# Designing a minibinder against tachylectin

The site on this tachylectin from Streptacidiphilus jiangxiensis poses a mixed chemical problem. Its strands and loops present nonpolar side chains alongside polar groups and exposed backbone. A binder has to cover the greasy surface while providing partners for any polar atoms it takes away from water.

Target sequence: MTQVTSTFDGTGDIFAVDGSGNLFRYHAPNYYGSQRTQIGTSWNTMSQIVGVGNTTGSGSDDIIAVDASTGILYRYTGPNYYGSQKVQIGTSWNTMTNLAAIPGNGTTDLLATNISTQNLYRYTGPNYSGSTATQVGNGW

Starting binder, a 66-residue helical design: MKTIKQKFIEFVRNTDDPEKLLSLFEFGKNEEFREKFREEDGSPALSDAEAQLIMQIALRKIIEQQ

This is the structural model for those sequences.
């Protein structure tokens, strides 16, 4: 697997991308390959992925992803994560690394490190606008 | 000279030992973790958010090894 993230929905499940760009959901607690579900293709185009739970009220979990070539931040709403399920929610996210979900106040927030400054920021969900950024660390 | 924070960041990035990664995950969850690890000026080595990031990096690395 080239990328792994928690679904962040309380199940302990994970999303994972294989070497061919196939996106799978694996089920806790054992993560058996025989029980996985393929839920996307061409996910090798994403430099980072983060499960954030249901942030849209759709009833399905969302995935936040950074397109490696464009720096665009996308939200994919489930239950399948093919291209028709995405919405652009940000730009210039190729300047960030160490993306991770963190609980917010009624939201799922993102941590992200600015590559140039190594400062760690917290962004408020569900859209992670730059105006919500608060520095919460350094040296990353 | 490296700060205690820098040592934790380097350790979580560079270790592949699942036992050590699990220990880092448990430290990231535990507020007592922050109280025990302080820089020379007495400040906590890691903020709450930084400890959460250590925990999530450790977990990702454990899962990636499977």
């Amino acid at each position: 697997m080239t990328q792994v993230t928690s679904t962040f929905d309380g199940t302990g499940d994970i999303f994972a991308v294989d070497g061919s760009g196939n996106l799978f959901r694996y089920h806790a607690p054992n993560y058996y390959g025989s029980q996985r579900t393929q839920i996307g293709t061409s996910w090798n185009t994403m430099s980072q992925i983060v499960g954030v739970g249901n942030t849209t009220g759709s009833g399905s979990d969302d995935i936040i992803a950074v397109d490696a070539s464009t720096g665009i931040l996308y939200r994919y709403t489930g239950p399948n994560y093919y291209g028709s399920q995405k919405v652009q929610i940000g730009t210039s996210w190729n300047t960030m690394t160490n993306l991770a979900a963190i609980p917010g106040n009624g939201t799922t927030d993102l941590l992200a490190t600015n590559i140039s400054t190594q400062n760690l920021y917290r962004y408020t969900g569900p859209n992670y606008s730059g105006s919500t950024a608060t520095q919460v660390g350094n040296g990353w | 000279m490296k700060t205690i924070k820098q040592k934790f960041i380097e350790f979580v990035r560079n270790t592949d030992d699942p036992e050590k990664l699990l220990s880092l995950f448990e430290f990231g969850k535990n507020e007592e973790f922050r109280e025990k690890f302080r820089e020379e000026d007495g400040s906590p080595a890691l903020s709450d958010a930084e400890a959460q990031l250590i925990m999530q990096i450790a977990l990702r690395k454990i899962i990636e090894q499977q």

All structures and binding changes here are computer predictions, and none comes from an experiment. Each step makes one or more substitutions in the baseline, the best design up to that point, and is compared with it.

## Step 1: Ile9Val

Q: What does Ile9Val do in the binder's first helix?

A: Predicted affinity is lower. Valine still rests against target Trp140, as isoleucine does, and binder Ile57 now touches that tryptophan too. The contacts do not explain the decline, though valine's missing carbon may loosen the fit. Ile9 stays.

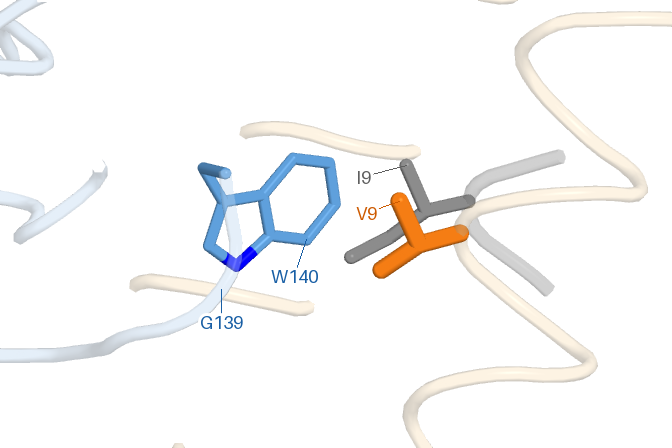
Ile9Val beside target Gly139 and Trp140, with the old side chain in gray, the new one in orange and target residues in blue. Throughout, dashed lines are the polar contacts of just the one model drawn; the text counts only contacts that most of the models share.

## Step 2: Lys5Leu

Q: How does Lys5Leu, one turn earlier in the same helix, fare?

A: Predicted affinity is far lower, and the variant has no reliable modelled placement on the target. Lys5 lies against target Asn138 and hydrogen-bonds to both its side chain and its backbone. Leucine's side chain cannot form hydrogen bonds, which probably accounts for the loss. The baseline stands.

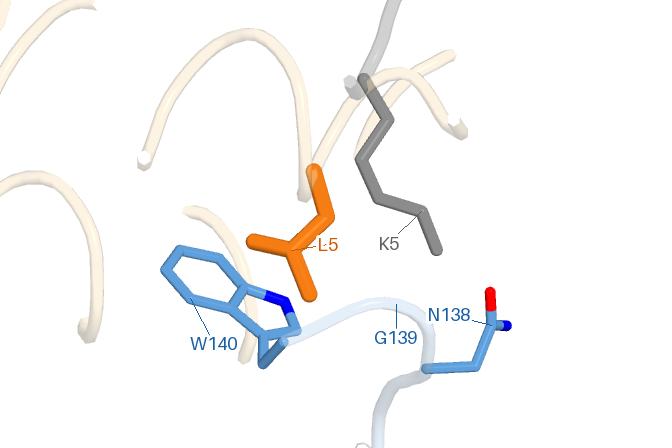
Lys5Leu, laid onto the earlier design's pose, near target Asn138, Gly139 and Trp140.

## Step 3: Lys5Arg + Ile9Val

Q: What happens when Lys5Arg accompanies Ile9Val?

A: The pair is computed to be unfavorable and is dropped. Arginine reproduces lysine's contacts with target Asn138. Val9 still meets target Trp140, joined by binder Val12 and Ile57, but binder Arg13 loses its hydrogen bond to the Trp140 backbone. Since Ile9Val is unfavorable alone, arginine's own effect is unresolved.

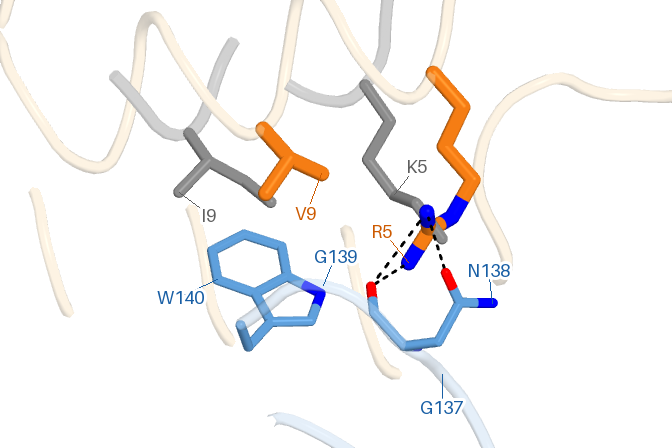
Lys5Arg + Ile9Val alongside target Gly137, Asn138, Gly139 and Trp140.

## Step 4: Arg60Tyr

Q: What is the effect of Arg60Tyr in the binder's fourth helix?

A: This substitution gives lower predicted affinity. Arg60 donates a hydrogen bond to the backbone of target Leu99. Tyrosine instead leans on target Thr5, and binder Leu53 loses touch with target Asn98. The ring's new contact seems a poor exchange, and Arg60 is retained.

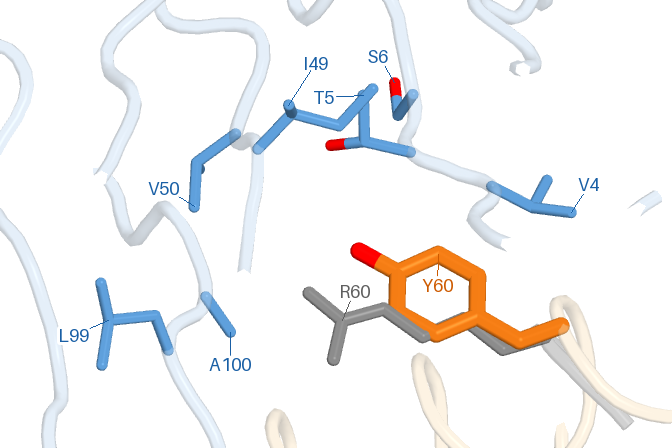
Arg60Tyr with target residues including Val4, Thr5, Leu99 and Ala100.

## Step 5: Arg60Phe

Q: And Arg60Phe, the same ring without a hydroxyl?

A: It too is computed to be unfavorable, so the baseline is unchanged. Phenylalanine settles against target Val4 but cannot hydrogen-bond to target Leu99. Both aromatic variants give up that bond, suggesting that a long, flexible donor suits this position.

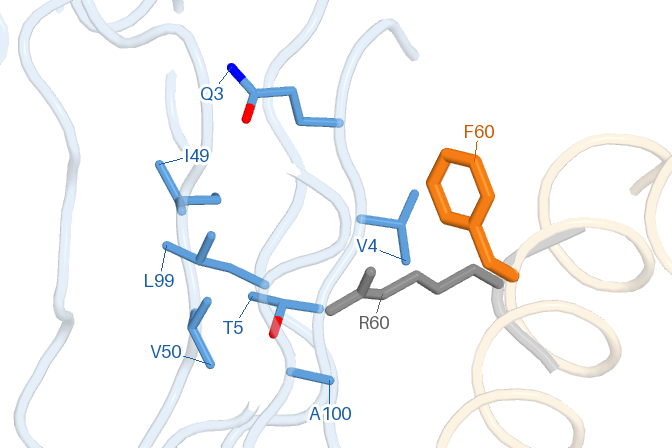
Arg60Phe with target residues including Val4, Thr5, Leu99 and Ala100.

## Step 6: Glu64Leu

Q: What follows from Glu64Leu, near the end of the fourth helix?

A: Predicted affinity is higher. Glutamate touches target Val4 without finding a target partner for its charge. Leucine keeps that contact and also reaches target Met1. A hydrocarbon side chain plausibly suits these nonpolar neighbors better than a carboxylate, which is costly to remove from water. Leu64 enters the baseline.

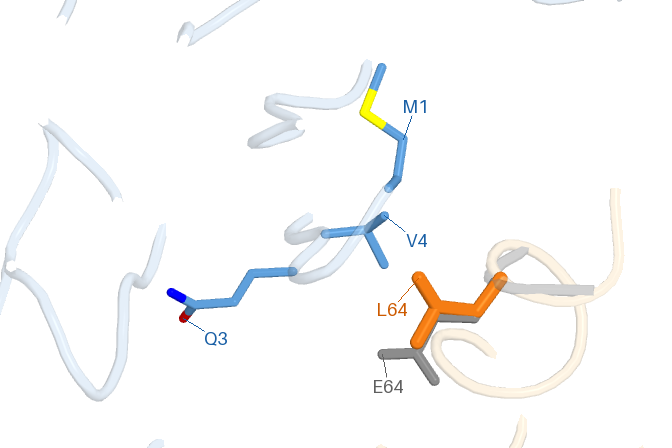
Glu64Leu next to target Met1, Gln3 and Val4.

## Step 7: Ala49Glu

Q: What does Ala49Glu do at the other end of that helix?

A: The substitution is computed to be favorable and is carried forward. In the baseline, alanine touches only target Val136. Glutamate extends along target Ile102, Leu111 and Val136 and forms a salt bridge with target Arg122, while binder Leu64 gains contact with target Gln3. Glutamate probably works here because its carbon stem covers nonpolar surface while its tip meets an opposite charge.

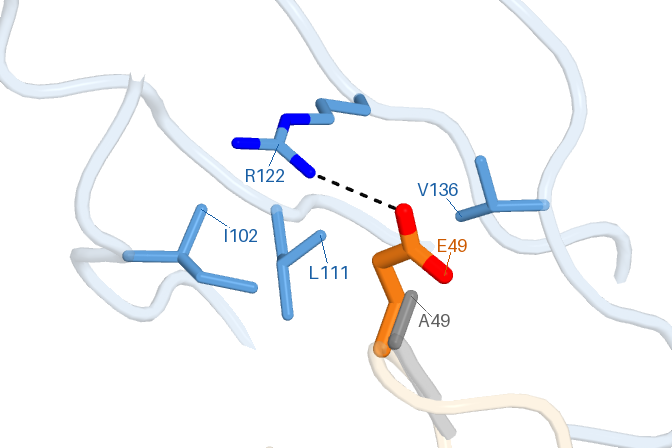
Ala49Glu among target Ile102, Leu111, Arg122 and Val136.

## Step 8: Leu64Ser

Q: How does Leu64Ser, which introduces a small polar residue, compare?

A: Predicted affinity is lower. Leucine spans target Met1, Gln3 and Val4, whereas serine only grazes Val4. Binder Gln56 gains contact with target Ala100, but this apparently does not make up for the uncovered surface. Leu64 remains.

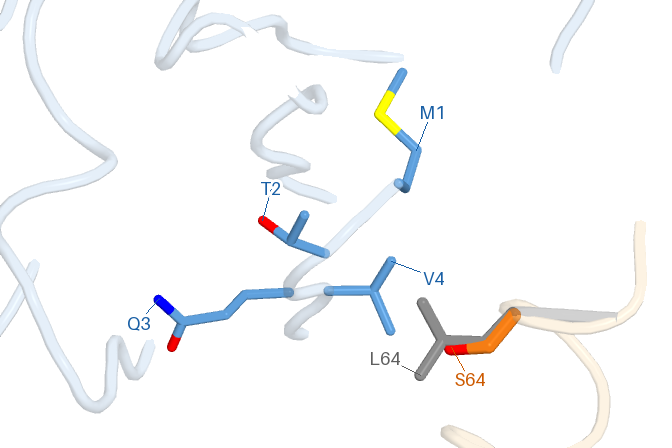
Leu64Ser beside target Met1, Thr2, Gln3 and Val4.

## Step 9: Ile9Val + Leu22Ile

Q: What comes of pairing Ile9Val with Leu22Ile in the second helix?

A: Together they are computed to be unfavorable, and neither is kept. Position 22 has no lasting target contact with either side chain, and Val9 stays on target Trp140. Binder Val12 gains contact with Trp140, binder Arg13 hydrogen-bonds to the backbone of target Gly139, and binder Gln56 meets target Ala100. These gains leave the result unexplained, although it agrees with the earlier Val9 variants.

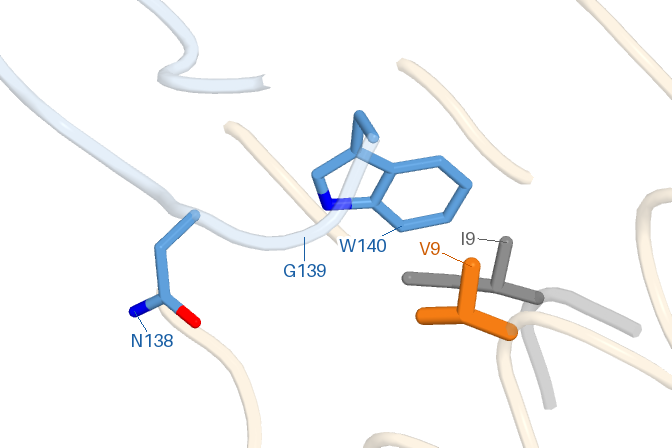
Ile9Val near target Asn138, Gly139 and Trp140.

## Step 10: Leu64Ala

Q: What about Leu64Ala, which is small but nonpolar?

A: The result is lower predicted affinity, and the baseline holds. Alanine loses leucine's contacts with target Met1, Gln3 and Val4, and binder Arg60 no longer rests on Val4. Taken with glutamate and serine, this suggests that position 64 needs both reach and nonpolar character.

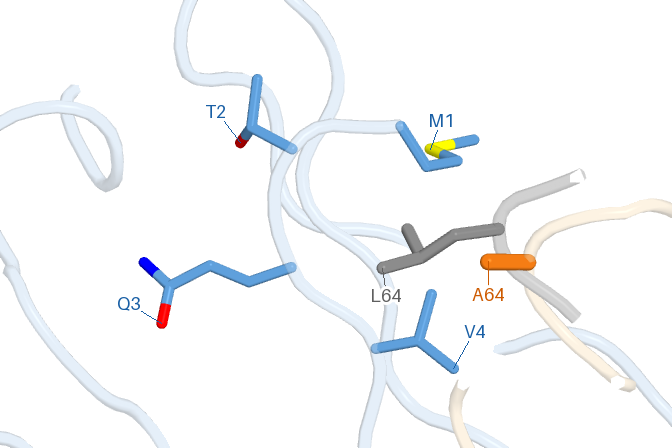
Leu64Ala beside target Met1, Thr2, Gln3 and Val4.

## Step 11: Glu50Val

Q: How does the design respond to Glu50Val in the fourth helix?

A: The substitution is computed to be strongly unfavorable, with no trustworthy bound arrangement. Glu50 lies against target Gly137 and Trp140 and hydrogen-bonds to the Asn138 backbone and to Trp140. Valine's side chain offers no acceptor, likely leaving those target groups without a partner. Glu50 stays.

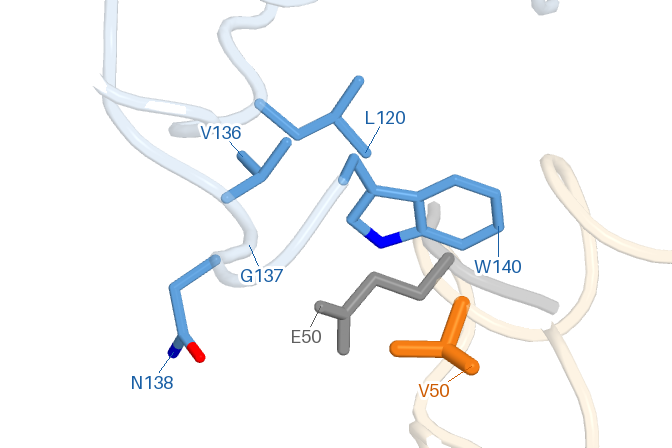
Glu50Val, laid onto the earlier design's pose, near target Gly137, Asn138 and Trp140.

## Step 12: Glu50Ile

Q: What does the somewhat larger Glu50Ile do?

A: Again predicted affinity is far lower, the placement is uncertain, and the variant is discarded. An extra carbon cannot replace glutamate's hydrogen bonds to target Asn138 and Trp140. Valine and isoleucine also branch close to the backbone, which helices tend to disfavor, so shape may contribute as well.

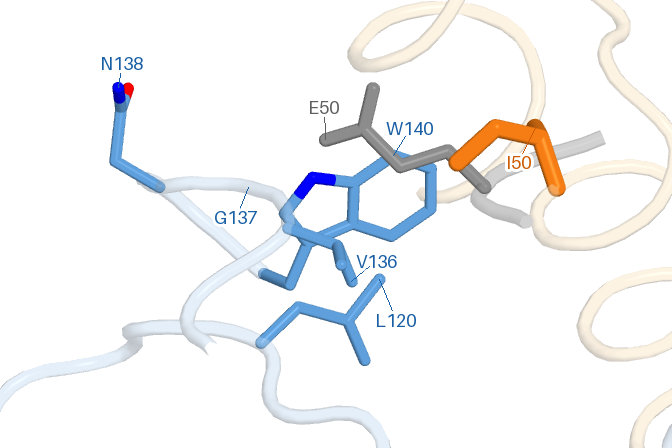
Glu50Ile near target Leu120, Val136, Gly137, Asn138 and Trp140.

## Step 13: Glu19Val

Q: What is the effect of Glu19Val in the second helix?

A: Predicted affinity is about the same. Neither side chain makes sustained contact with the target, which probably explains why removing a charge matters so little. The baseline keeps Glu19.

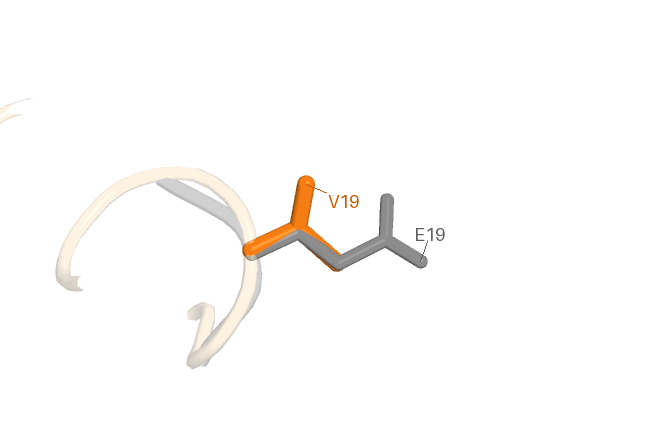
Glu19Val, with no target residue close enough to be drawn.

## Step 14: Phe33Tyr

Q: How does Phe33Tyr in the third helix fare?

A: It is computed to be roughly neutral and is not adopted. Neither ring engages the target consistently, and the added hydroxyl finds no partner there.

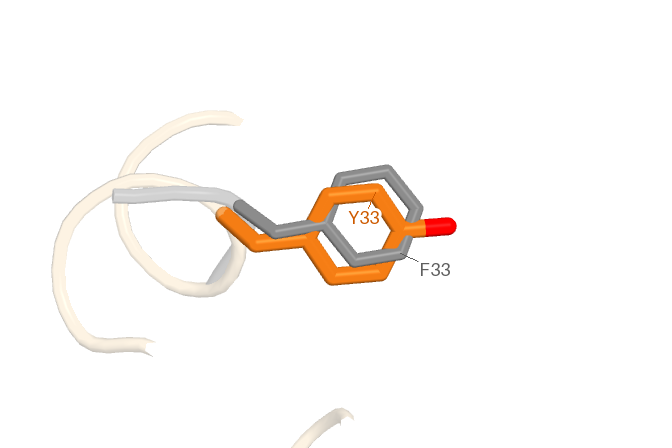
Phe33Tyr, with no target residue near enough to show.

## Step 15: Arg13Lys + Ile54Met

Q: What do Arg13Lys in the first helix and Ile54Met in the fourth do together?

A: Predicted affinity is higher, and both join the baseline. Lysine preserves arginine's hydrogen bond to the backbone of target Trp140, while methionine only brushes the tryptophan that isoleucine rested on. Binder Ile9 gains contact with target Gly139, and binder Gln56 with target Ala100. Binder Lys5 loses its packing and backbone bond with target Asn138 but keeps the side-chain bond. These mixed changes offer no clear explanation, and neither substitution can be credited alone.

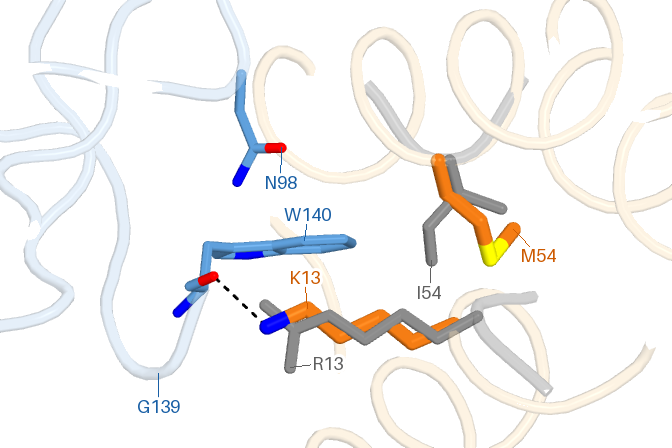
Arg13Lys + Ile54Met with target Asn98, Gly139 and Trp140.

## Step 16: Ser23Ala

Q: What does Ser23Ala do in the second helix?

A: It leaves predicted affinity essentially unchanged. Neither serine nor alanine holds a contact with the target, so removing the hydroxyl breaks no interface bond. Ser23 is kept.

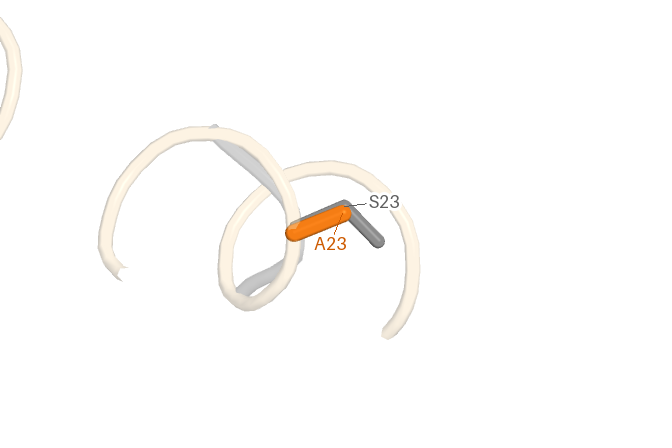
Ser23Ala, with no target residue within drawing range.

## Step 17: Ile9Phe + Glu49Ala

Q: What happens with Ile9Phe and Glu49Ala combined?

A: The combination is computed to be strongly unfavorable, and the baseline stands. Phenylalanine keeps isoleucine's contact with target Trp140 but loses target Gly139. Alanine retains only target Val136, giving up Ile102, Leu111 and the salt bridge to Arg122. Step 7 suggests that losing Glu49 is part of the cost, but the share due to Phe9 is unknown.

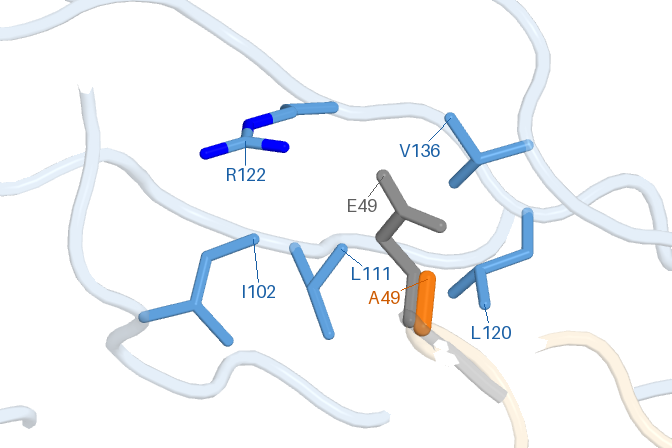
Glu49Ala among target Ile102, Leu111, Leu120, Arg122 and Val136.

## The final design

The best design is the baseline from step 15, carrying Arg13Lys + Ala49Glu + Ile54Met + Glu64Leu. Its predicted affinity is far higher than that of the starting binder, and its interface is modelled with confidence.

Final sequence: MKTIKQKFIEFVKNTDDPEKLLSLFEFGKNEEFREKFREEDGSPALSDEEAQLMMQIALRKIILQQ

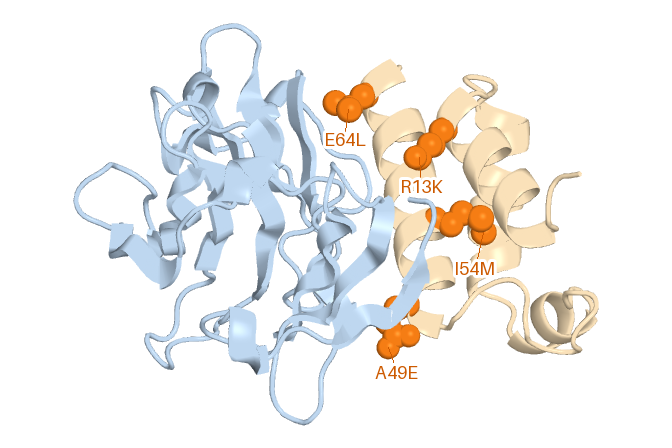
The whole final complex, with the target in pale blue, the binder in pale orange and side chains that differ from the start as orange spheres.

## What this target wants from a binder

The predictions favor polar partners for the target segment from Asn138 to Trp140. Binder Glu50 supplies an acceptor and Lys5 a donor, and the nonpolar replacements tried at either position bring large predicted losses. Lysine or arginine at binder position 13 can bond to the Trp140 backbone. Binder Ile9, Leu53 and Ile57 surround that tryptophan with nonpolar surface, and isoleucine is preferred to valine at position 9.

Along the binder's fourth helix, the predictions favor glutamate at 49 to reach target Arg122, arginine at 60 to bond to the target Leu99 backbone, and a sizeable nonpolar residue such as leucine at 64 to cover target Met1 and Val4. Binder Ser47, Gln52, Gln56 and Ile63 also contact the target, but their preferences are untested.

The modelled results argue against trading the hydrogen bonds at binder positions 5 and 50 for hydrocarbon, placing aromatic rings at 60, shortening the side chains at 9, 49 or 64, or leaving an unpartnered acid at 64. The substitutions tried away from the interface, at 19, 23 and 33, make little predicted difference.